# Designing a minibinder for an EthD domain-containing protein

The target is an EthD domain-containing protein from Alphaproteobacteria. Its site spans a helical surface and neighboring strands and loops.

Target sequence: MSETKANKRVVLIGAKDGMTPAEFHAHWSGPHAEIAKDLPGLSHYVQNHVMRTLLVQGGAEDKYLGIPEVMFADPERLHDTIDTWPRRDELKEDEARFLGARIGNWVAHADDAPPIAHRRIIVLFTGVGEAEVQAAVEAIGAVAPCHGERVVDSEPGGVDWIIFVELSPEGQGAEAAQALLAADGPVLSHVTGIGGTGLAYLTYSQVNRLPFDVM

Starting binder, 91 residues: SAKIDGYELTAEQVQTPDGEKIAILLRPLDDPDDVTRWVVTETSEGFVFKSDDGKEVIFNHNGEIVKDESELLSNLDLRGAFFSYLIEASR

A model of the two together, with the target as the first chain:
């Protein structure tokens, strides 16, 4: 029985059959985000749009185009808040318009996580332990702000650990950012060094806001 | 390419004085000869889409619209479509 009251959920989403990546990103960013960011109780909502698959290892199935992150201000009231939200059915209907895969992961989140960059590397791991992940996070941390989040509860098909690497601001130049993306470079070499089943994505952040004064 | 809310959006590579950029072609499905072309440039403050007649659409690095001279992006499907080509330009 889990007694952890996780306040952050990281979801893995892919397009329904027949939808192009451009169509997926357009719908997720535009119409869907306008519904989802109105969900009461959200303290944060970030859409990580997958730009490129950087690594597939250990038999992982590469089927995701998005990794939304949501945090709730009061997770104890989440069910009551959602159950009374008049747009609940509208959100579910909209998800059906564009989502194929949808796998939720509740994660342990630290208040001291690095600020979210507009470009990130996000790594999804199954079959790895805390010691390996912490060692990789420390090593990657020498070149980019980095943290890991343990999955404490998930839907079937979820992962065990998620690593977030915050890539340099644009002002460091495109060449420096490209070096961080290399398969044998200072980030991804530590991902392959862990082993396990894993995916690494280059992502672009869309930071959504909660409406204030109208809740 | 994407077909969104009565438009087809495609991307092409274009040469500019500042190098090779992505241009987004916005083609109405009911009048496909009425194509508008928007060149995408990443800046330190965000992404700028500039049309041939000098109109601008600007997204900041949080994905928010901070300027919209197209008069089209109150339509959320078209707003999302411009964002999807921001993804392409940022690769």
């Amino acid at each position: 029985m889990s007694e952890t009251k996780a306040n952050k959920r990281v979801v893995l989403i892919g397009a329904k059959d027949g939808m192009t990546p451009a169509e997926f990103h357009a719908h997720w960013s535009g119409p869907h985000a306008e519904i989802a960011k109105d969900l009461p109780g959200l303290s944060h909502y970030v859409q990580n749009h997958v730009m490129r698959t950087l690594l597939v290892q250990g038999g992982a199935e590469d089927k995701y185009l998005g990794i939304p992150e949501v945090m709730f201000a009061d997770p104890e009231r989440l069910h009551d808040t959602i159950d009374t939200w008049p747009r609940r059915d509208e959100l579910k209907e909209d998800e059906a318009r564009f989502l194929g895969a949808r796998i939720g992961n509740w994660v342990a989140h630290a208040d001291d996580a690095p600020p979210i960059a507009h470009r990130r590397i996000i790594v999804l791991f199954t079959g790895v332990g805390e010691a390996e992940v912490q060692a990789a996070v420390e090593a990657i941390g020498a070149v980019a702000p980095c943290h890991g989040e343990r999955v404490v509860d998930s839907e079937p098909g979820g992962v065990d650990w998620i690593i977030f690497v915050e890539l340099s601001p644009e002002g460091q130049g495109a060449e420096a950012a490209q070096a961080l993306l290399a398969a044998d470079g200072p980030v991804l070499s530590h991902v392959t060094g862990i082993g396990g089943t894993g995916l690494a994505y280059l992502t672009y952040s869309q930071v959504n806001r909660l409406p204030f004064d109208v809740m | 390419s994407a077909k969104i809310d009565g438009y087809e959006l495609t991307a092409e590579q274009v040469q500019t004085p500042d190098g090779e950029k992505i241009a987004i072609l916005l083609r109405p499905l009911d009048d496909p000869d009425d194509v508008t072309r928007w060149v995408v440039t990443e800046t330190s403050e965000g992404f700028v889409f500039k049309s041939d007649d000098g109109k601008e659409v600007i997204f900041n690095h949080n994905g928010e619209i901070v300027k919209d001279e197209s008069e089209l992006l109150s339509n959320l499907d078209l707003r999302g479509a411009f964002f999807s080509y921001l993804i392409e330009a940022s690769r």

All structures here are predicted, and the outcomes are computed from them rather than measured. Each design mutates the reference, meaning the best binder so far. Residues belong to the binder unless marked as the target's.

## 1. K3L/E42N/E64W

Problem: Strand residue K3 has no steady contact, strand residue E42 forms a salt bridge with target R119, and loop residue E64 touches target R209. Does K3L/E42N/E64W weaken or strengthen the predicted grip?

Solution: It weakens it greatly. No reliable pose emerges, so contacts cannot identify the responsible mutation.

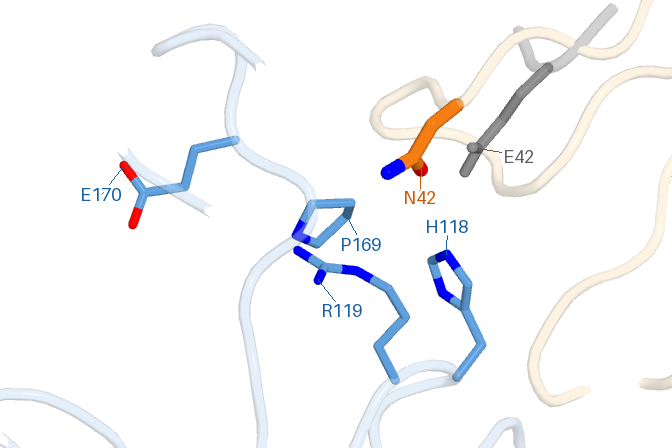
E42N, with the old side chain gray, the new one orange, and target H118, R119, P169 and E170 blue. Each close-up shows one of several predicted models, with close polar atoms joined by dashes; the discussion ignores those that don't recur across predictions.

## 2. H61L

Problem: Loop residue H61 rests against target H118 and hydrogen-bonds to target Y204. Does H61L leave binding unchanged?

Solution: No, predicted binding goes up, and this becomes the reference. L61 still rests against target H118, and its backbone hydrogen-bonds to target H118 and Y204. N62 also bonds to target H118, while S90 loses a backbone bond to target R119. Leucine may seat the loop better.

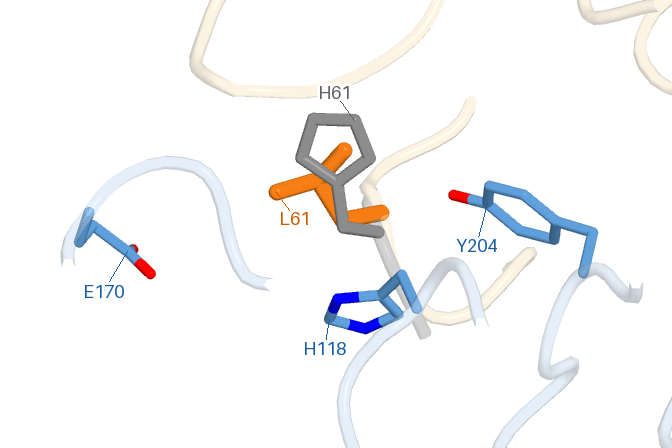
H61L beside target H118, E170 and Y204.

## 3. L61I/D77E/S90T

Problem: L61 holds target H118 and Y204. In the helix, D77 grazes target H27 and P31, and S90 hydrogen-bonds to target R119. Would L61I/D77E/S90T help or hurt?

Solution: It is predicted to hurt badly. E77 meets target P31, but T90 touches target R119 without bonding, and I61 loses its backbone bonds. These losses may explain the drop, though no mutation is isolated.

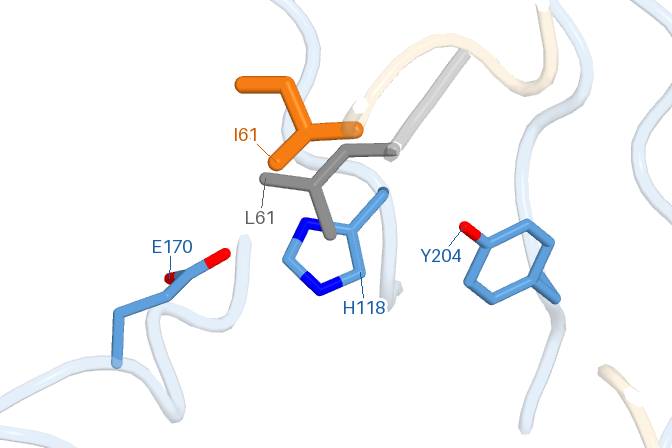
L61I beside target H118, E170 and Y204.

## 4. S1M

Problem: The backbone of terminal S1 hydrogen-bonds to target T20. Does S1M loosen or tighten the grip?

Solution: The modelled grip loosens sharply. M1 has no lasting contact, and L61 and N62 lose their bonds to target H118, suggesting a disturbance that spreads beyond the terminus.

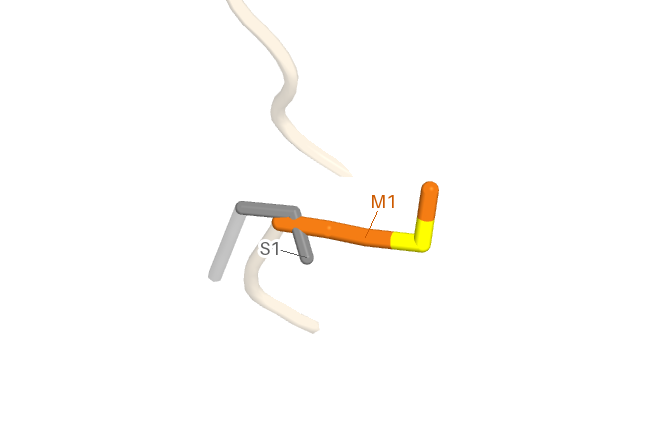
S1M, with the old binder laid onto the new pose and no target residue close enough to draw.

## 5. E42A

Problem: E42 pairs with target R119. Does E42A leave binding unchanged?

Solution: No, predicted binding falls steeply. Small, uncharged alanine cannot keep the salt bridge, and a new contact between R91 and target M51 does not compensate. The charge pair appears important in this pose.

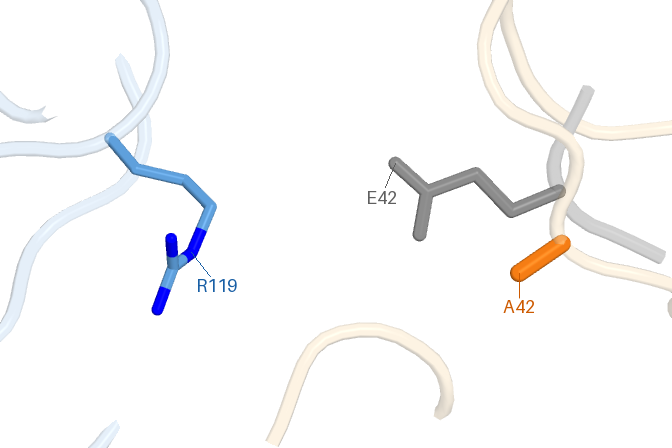
E42A beside target R119.

## 6. K3R/Q13L/L72E

Problem: K3 now makes a backbone hydrogen bond to target E23, while strand residue Q13 and loop residue L72 lack steady contacts. Would K3R/Q13L/L72E help or hurt?

Solution: It is predicted to help greatly, and all three mutations join H61L in the reference. R3 only grazes target T20 and E23, and L13 and E72 make no steady contact. The pose shifts, however: I4 meets target E23, and N62 trades hydrogen bonds for packing against target H118 and Q206. The benefit seems indirect and cannot be assigned to one mutation.

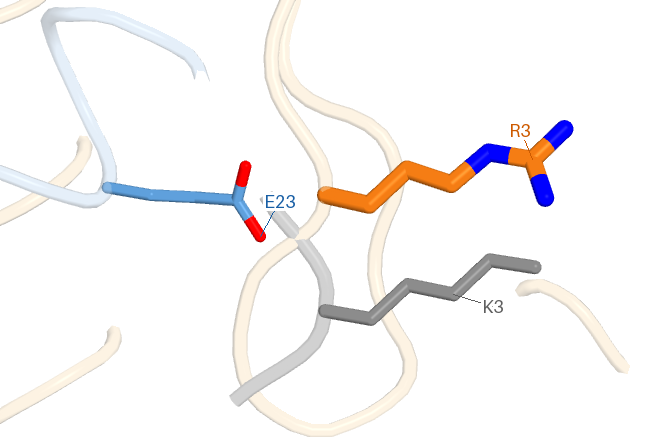
K3R beside target E23.

## 7. L61K

Problem: L61 lies against target H118 and bonds through its backbone to target H118 and Y204. Does L61K weaken or strengthen the grip?

Solution: Neither, the predicted grip is essentially unchanged, so the reference stays. Lysine keeps these contacts, probably because backbone bonds do not require a leucine side chain.

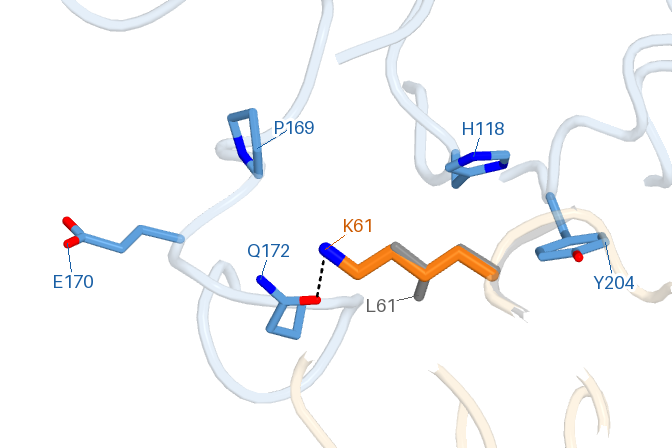
L61K beside target H118, E170 and Y204.

## 8. R3Y

Problem: R3 brushes target T20 and E23. Does R3Y leave binding unchanged?

Solution: Yes, predicted binding is about the same. Tyrosine brushes the same residues, so arginine's positive charge seems to add little.

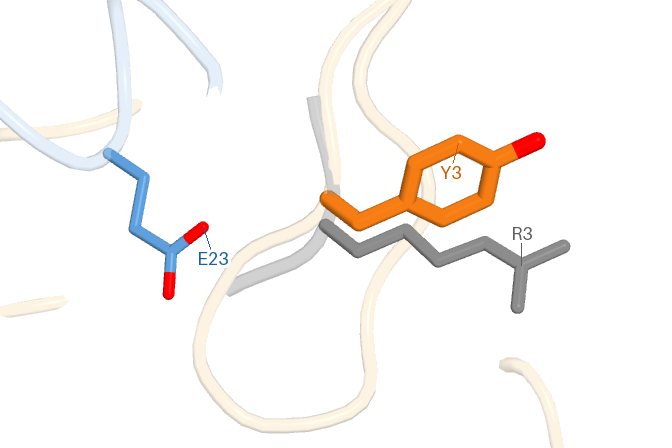
R3Y beside target E23.

## 9. R3H

Problem: Given R3's light contact with target T20 and E23, would the shorter side chain of R3H help or hurt?

Solution: Neither, really, in the prediction. H3 skims only target E23, consistent with a peripheral position.

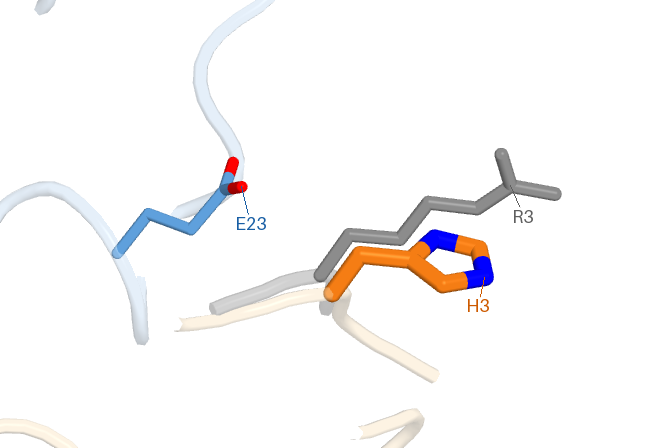
R3H beside target E23.

## 10. R3N/E42D/L61F

Problem: R3 grazes target T20 and E23, E42 pairs with target R119, and L61 holds target H118 and Y204. Does R3N/E42D/L61F weaken or strengthen the grip?

Solution: Neither, the computed grip hardly moves. N3 gains a backbone bond to target E23, F61 keeps leucine's contacts, and the shorter D42 loses the salt bridge. That bridge may matter less in the shifted pose, or other contacts may compensate.

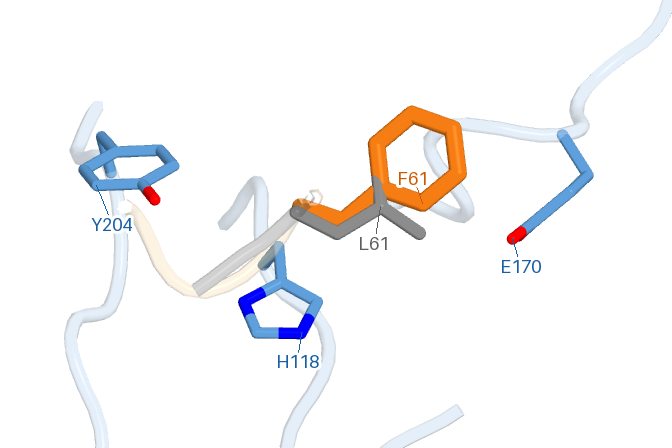
L61F beside target H118, E170 and Y204.

## 11. A2L/E42F/F83Y

Problem: Strand residue A2 skims target T20 and A22, E42 pairs with target R119, and helix residue F83 nestles among target H25, S29, H49 and M51. Does A2L/E42F/F83Y leave binding unchanged?

Solution: No, predicted binding drops sharply. L2 meets target A22, E23 and A26, and Y83 bonds to target Q206 but leaves target H25 and M51. The salt bridge disappears, as does S90's bond to target M51. Several losses may add up.

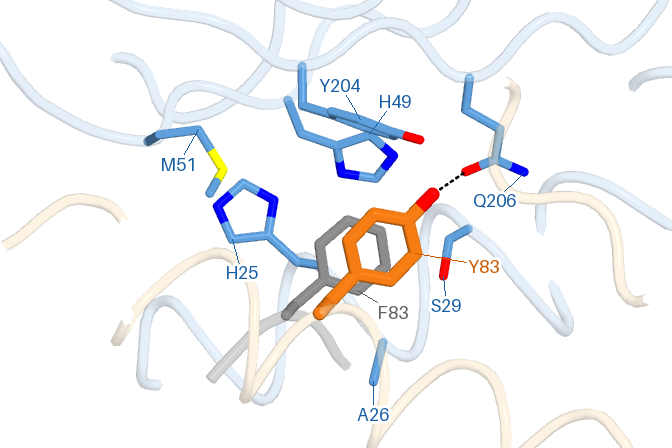
F83Y among target H25, S29, H49, M51, Y204 and Q206.

## 12. F83Y

Problem: F83 sits against target H25, S29, H49 and M51. Would F83Y alone help or hurt?

Solution: Neither, by prediction. The ring keeps its neighbors and tyrosine adds hydrogen bonds to target H49 and Q206, perhaps just repaying the cost of burying a hydroxyl. This mutation alone does not explain design 11.

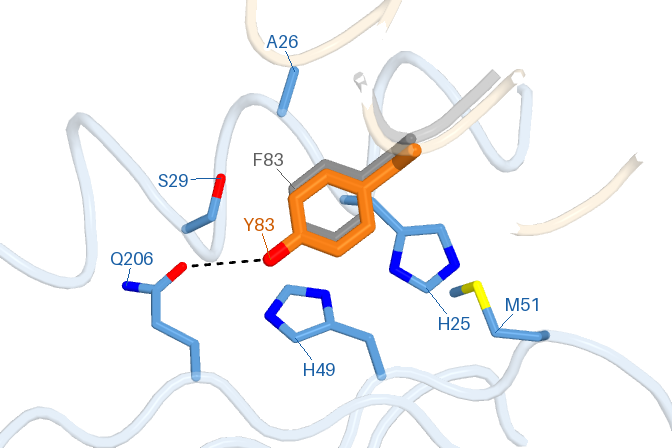
F83Y among target H25, S29, H49, M51 and Q206.

## 13. A2V/E42Q/L86D

Problem: A2 skims target T20 and A22, E42 pairs with target R119, and helix residue L86 covers target M51 and Y204. Does A2V/E42Q/L86D loosen or tighten the grip?

Solution: The predicted grip is far looser, with no dependable pose. Placing charged aspartate against a hydrophobic patch is a plausible cause, but the other mutations may contribute.

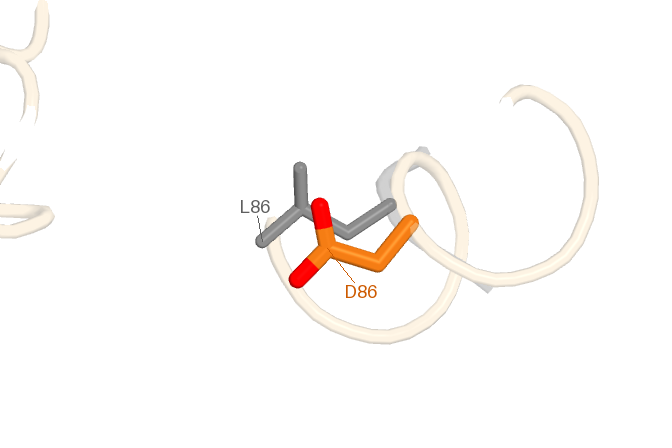
L86D, with the old binder laid onto the new pose and no target residue near enough to show.

## 14. A2E/L86I/I87N

Problem: A2 grazes target T20 and A22, L86 covers target M51 and Y204, and its helix neighbor I87 touches target P21 and M51. Does A2E/L86I/I87N leave binding unchanged?

Solution: Yes, modelled binding is much the same. I86 preserves the hydrophobic contacts, N87 bonds to the backbone of target M51, and E2 engages target P21 and A22. These gains may offset lost packing at positions 87 and 90.

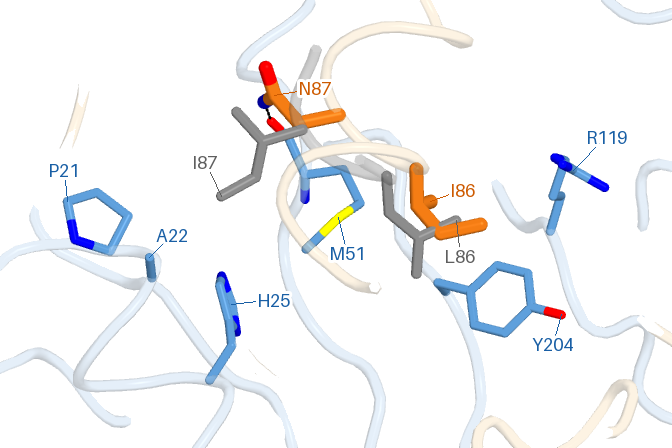
L86I/I87N among target P21, A22, M51 and Y204.

## 15. F82Y

Problem: Helix residue F82 only just reaches target Y204. Would F82Y help or hurt?

Solution: Neither, the predicted interaction is similar. Y82 makes no steady contact, so its hydroxyl apparently finds no partner on the target.

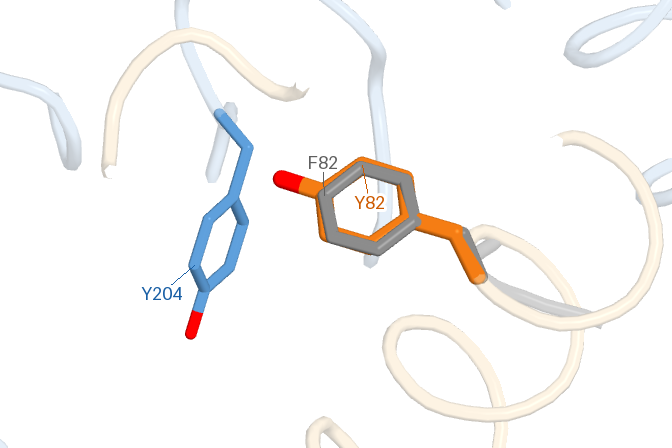
F82Y beside target Y204.

## 16. I87M

Problem: I87 lies against target P21 and M51. Does I87M weaken or strengthen the grip?

Solution: Neither, the expected grip is essentially unchanged. Methionine keeps both contacts and reaches target H25, while S90 stops packing against target M51, possibly an even exchange.

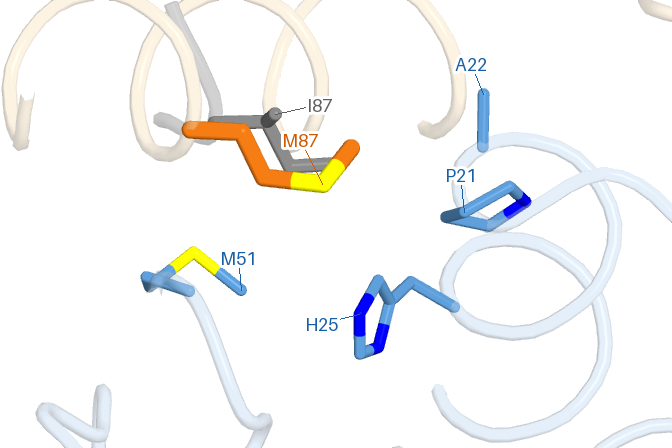
I87M among target P21, A22, H25 and M51.

## 17. F47W

Problem: Strand residue F47 leans on target Y204. Does F47W leave binding unchanged?

Solution: Yes, predicted binding is about level. The larger ring keeps that contact. E42 loses its salt bridge, again suggesting that this pose can manage without it.

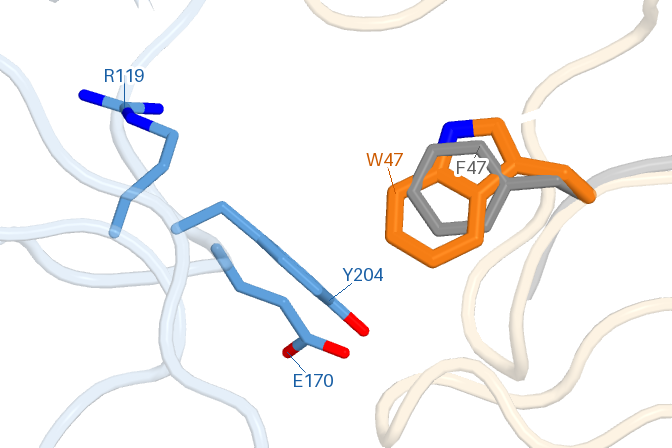
F47W beside target R119, E170 and Y204.

## 18. S1N/L61T/S90W

Problem: S1 brushes target T20, L61 holds target H118 and Y204, and S90 hydrogen-bonds to target M51 and R52. Would S1N/L61T/S90W help or hurt?

Solution: Neither, really, as modelled. N1 remains peripheral and T61 keeps both backbone bonds. W90 spreads across target M51, R119, L202, T203 and Y204, apparently trading serine's hydrogen bonds for comparable packing.

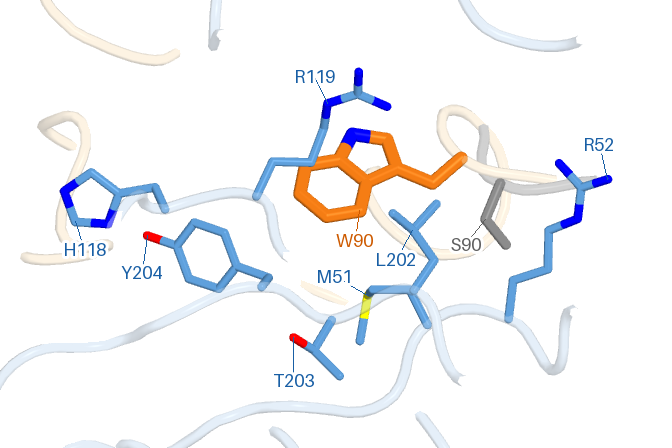
S90W among target M51, R52, R119, L202 and Y204.

## What the predictions favor

The best binder is design 6, carrying K3R/Q13L/H61L/L72E. It is predicted to bind far better than the start, with a confidently modelled interface.

Final sequence: SARIDGYELTAELVQTPDGEKIAILLRPLDDPDDVTRWVVTETSEGFVFKSDDGKEVIFNLNGEIVKDESEELSNLDLRGAFFSYLIEASR

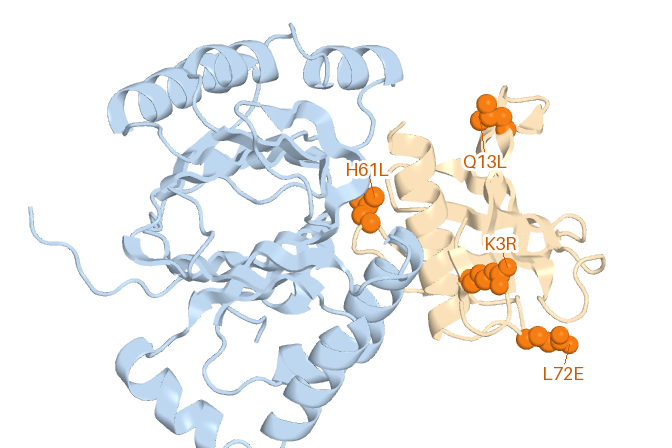
The final complex, with the target pale blue, the binder pale orange and side chains that differ from the start as orange spheres.

The predictions favor a helix with a largely hydrophobic face: phenylalanine or tyrosine at 83 against target H25, S29, H49 and M51, and leucine or isoleucine at 86 against target M51 and Y204. L76 and R79 meet the target helix around A26, while an aromatic ring at strand position 47 touches target Y204. Positions 87 and 90 accept either packing or hydrogen-bonding side chains, and position 3 is permissive.

They also favor a loop that bonds through the backbone at 61 to target H118 and Y204, with N62 reaching target V207. Leucine improves on histidine at 61, and lysine, phenylalanine and threonine keep those bonds in the final pose.

Glutamate at 42, opposite target R119, is the safest choice, although the final pose sometimes tolerates losing its salt bridge. The predictions argue against S1M and E42A, each costly alone in the earlier pose. They also caution against aspartate at 86 and isoleucine at 61, though that evidence comes only from combined mutations.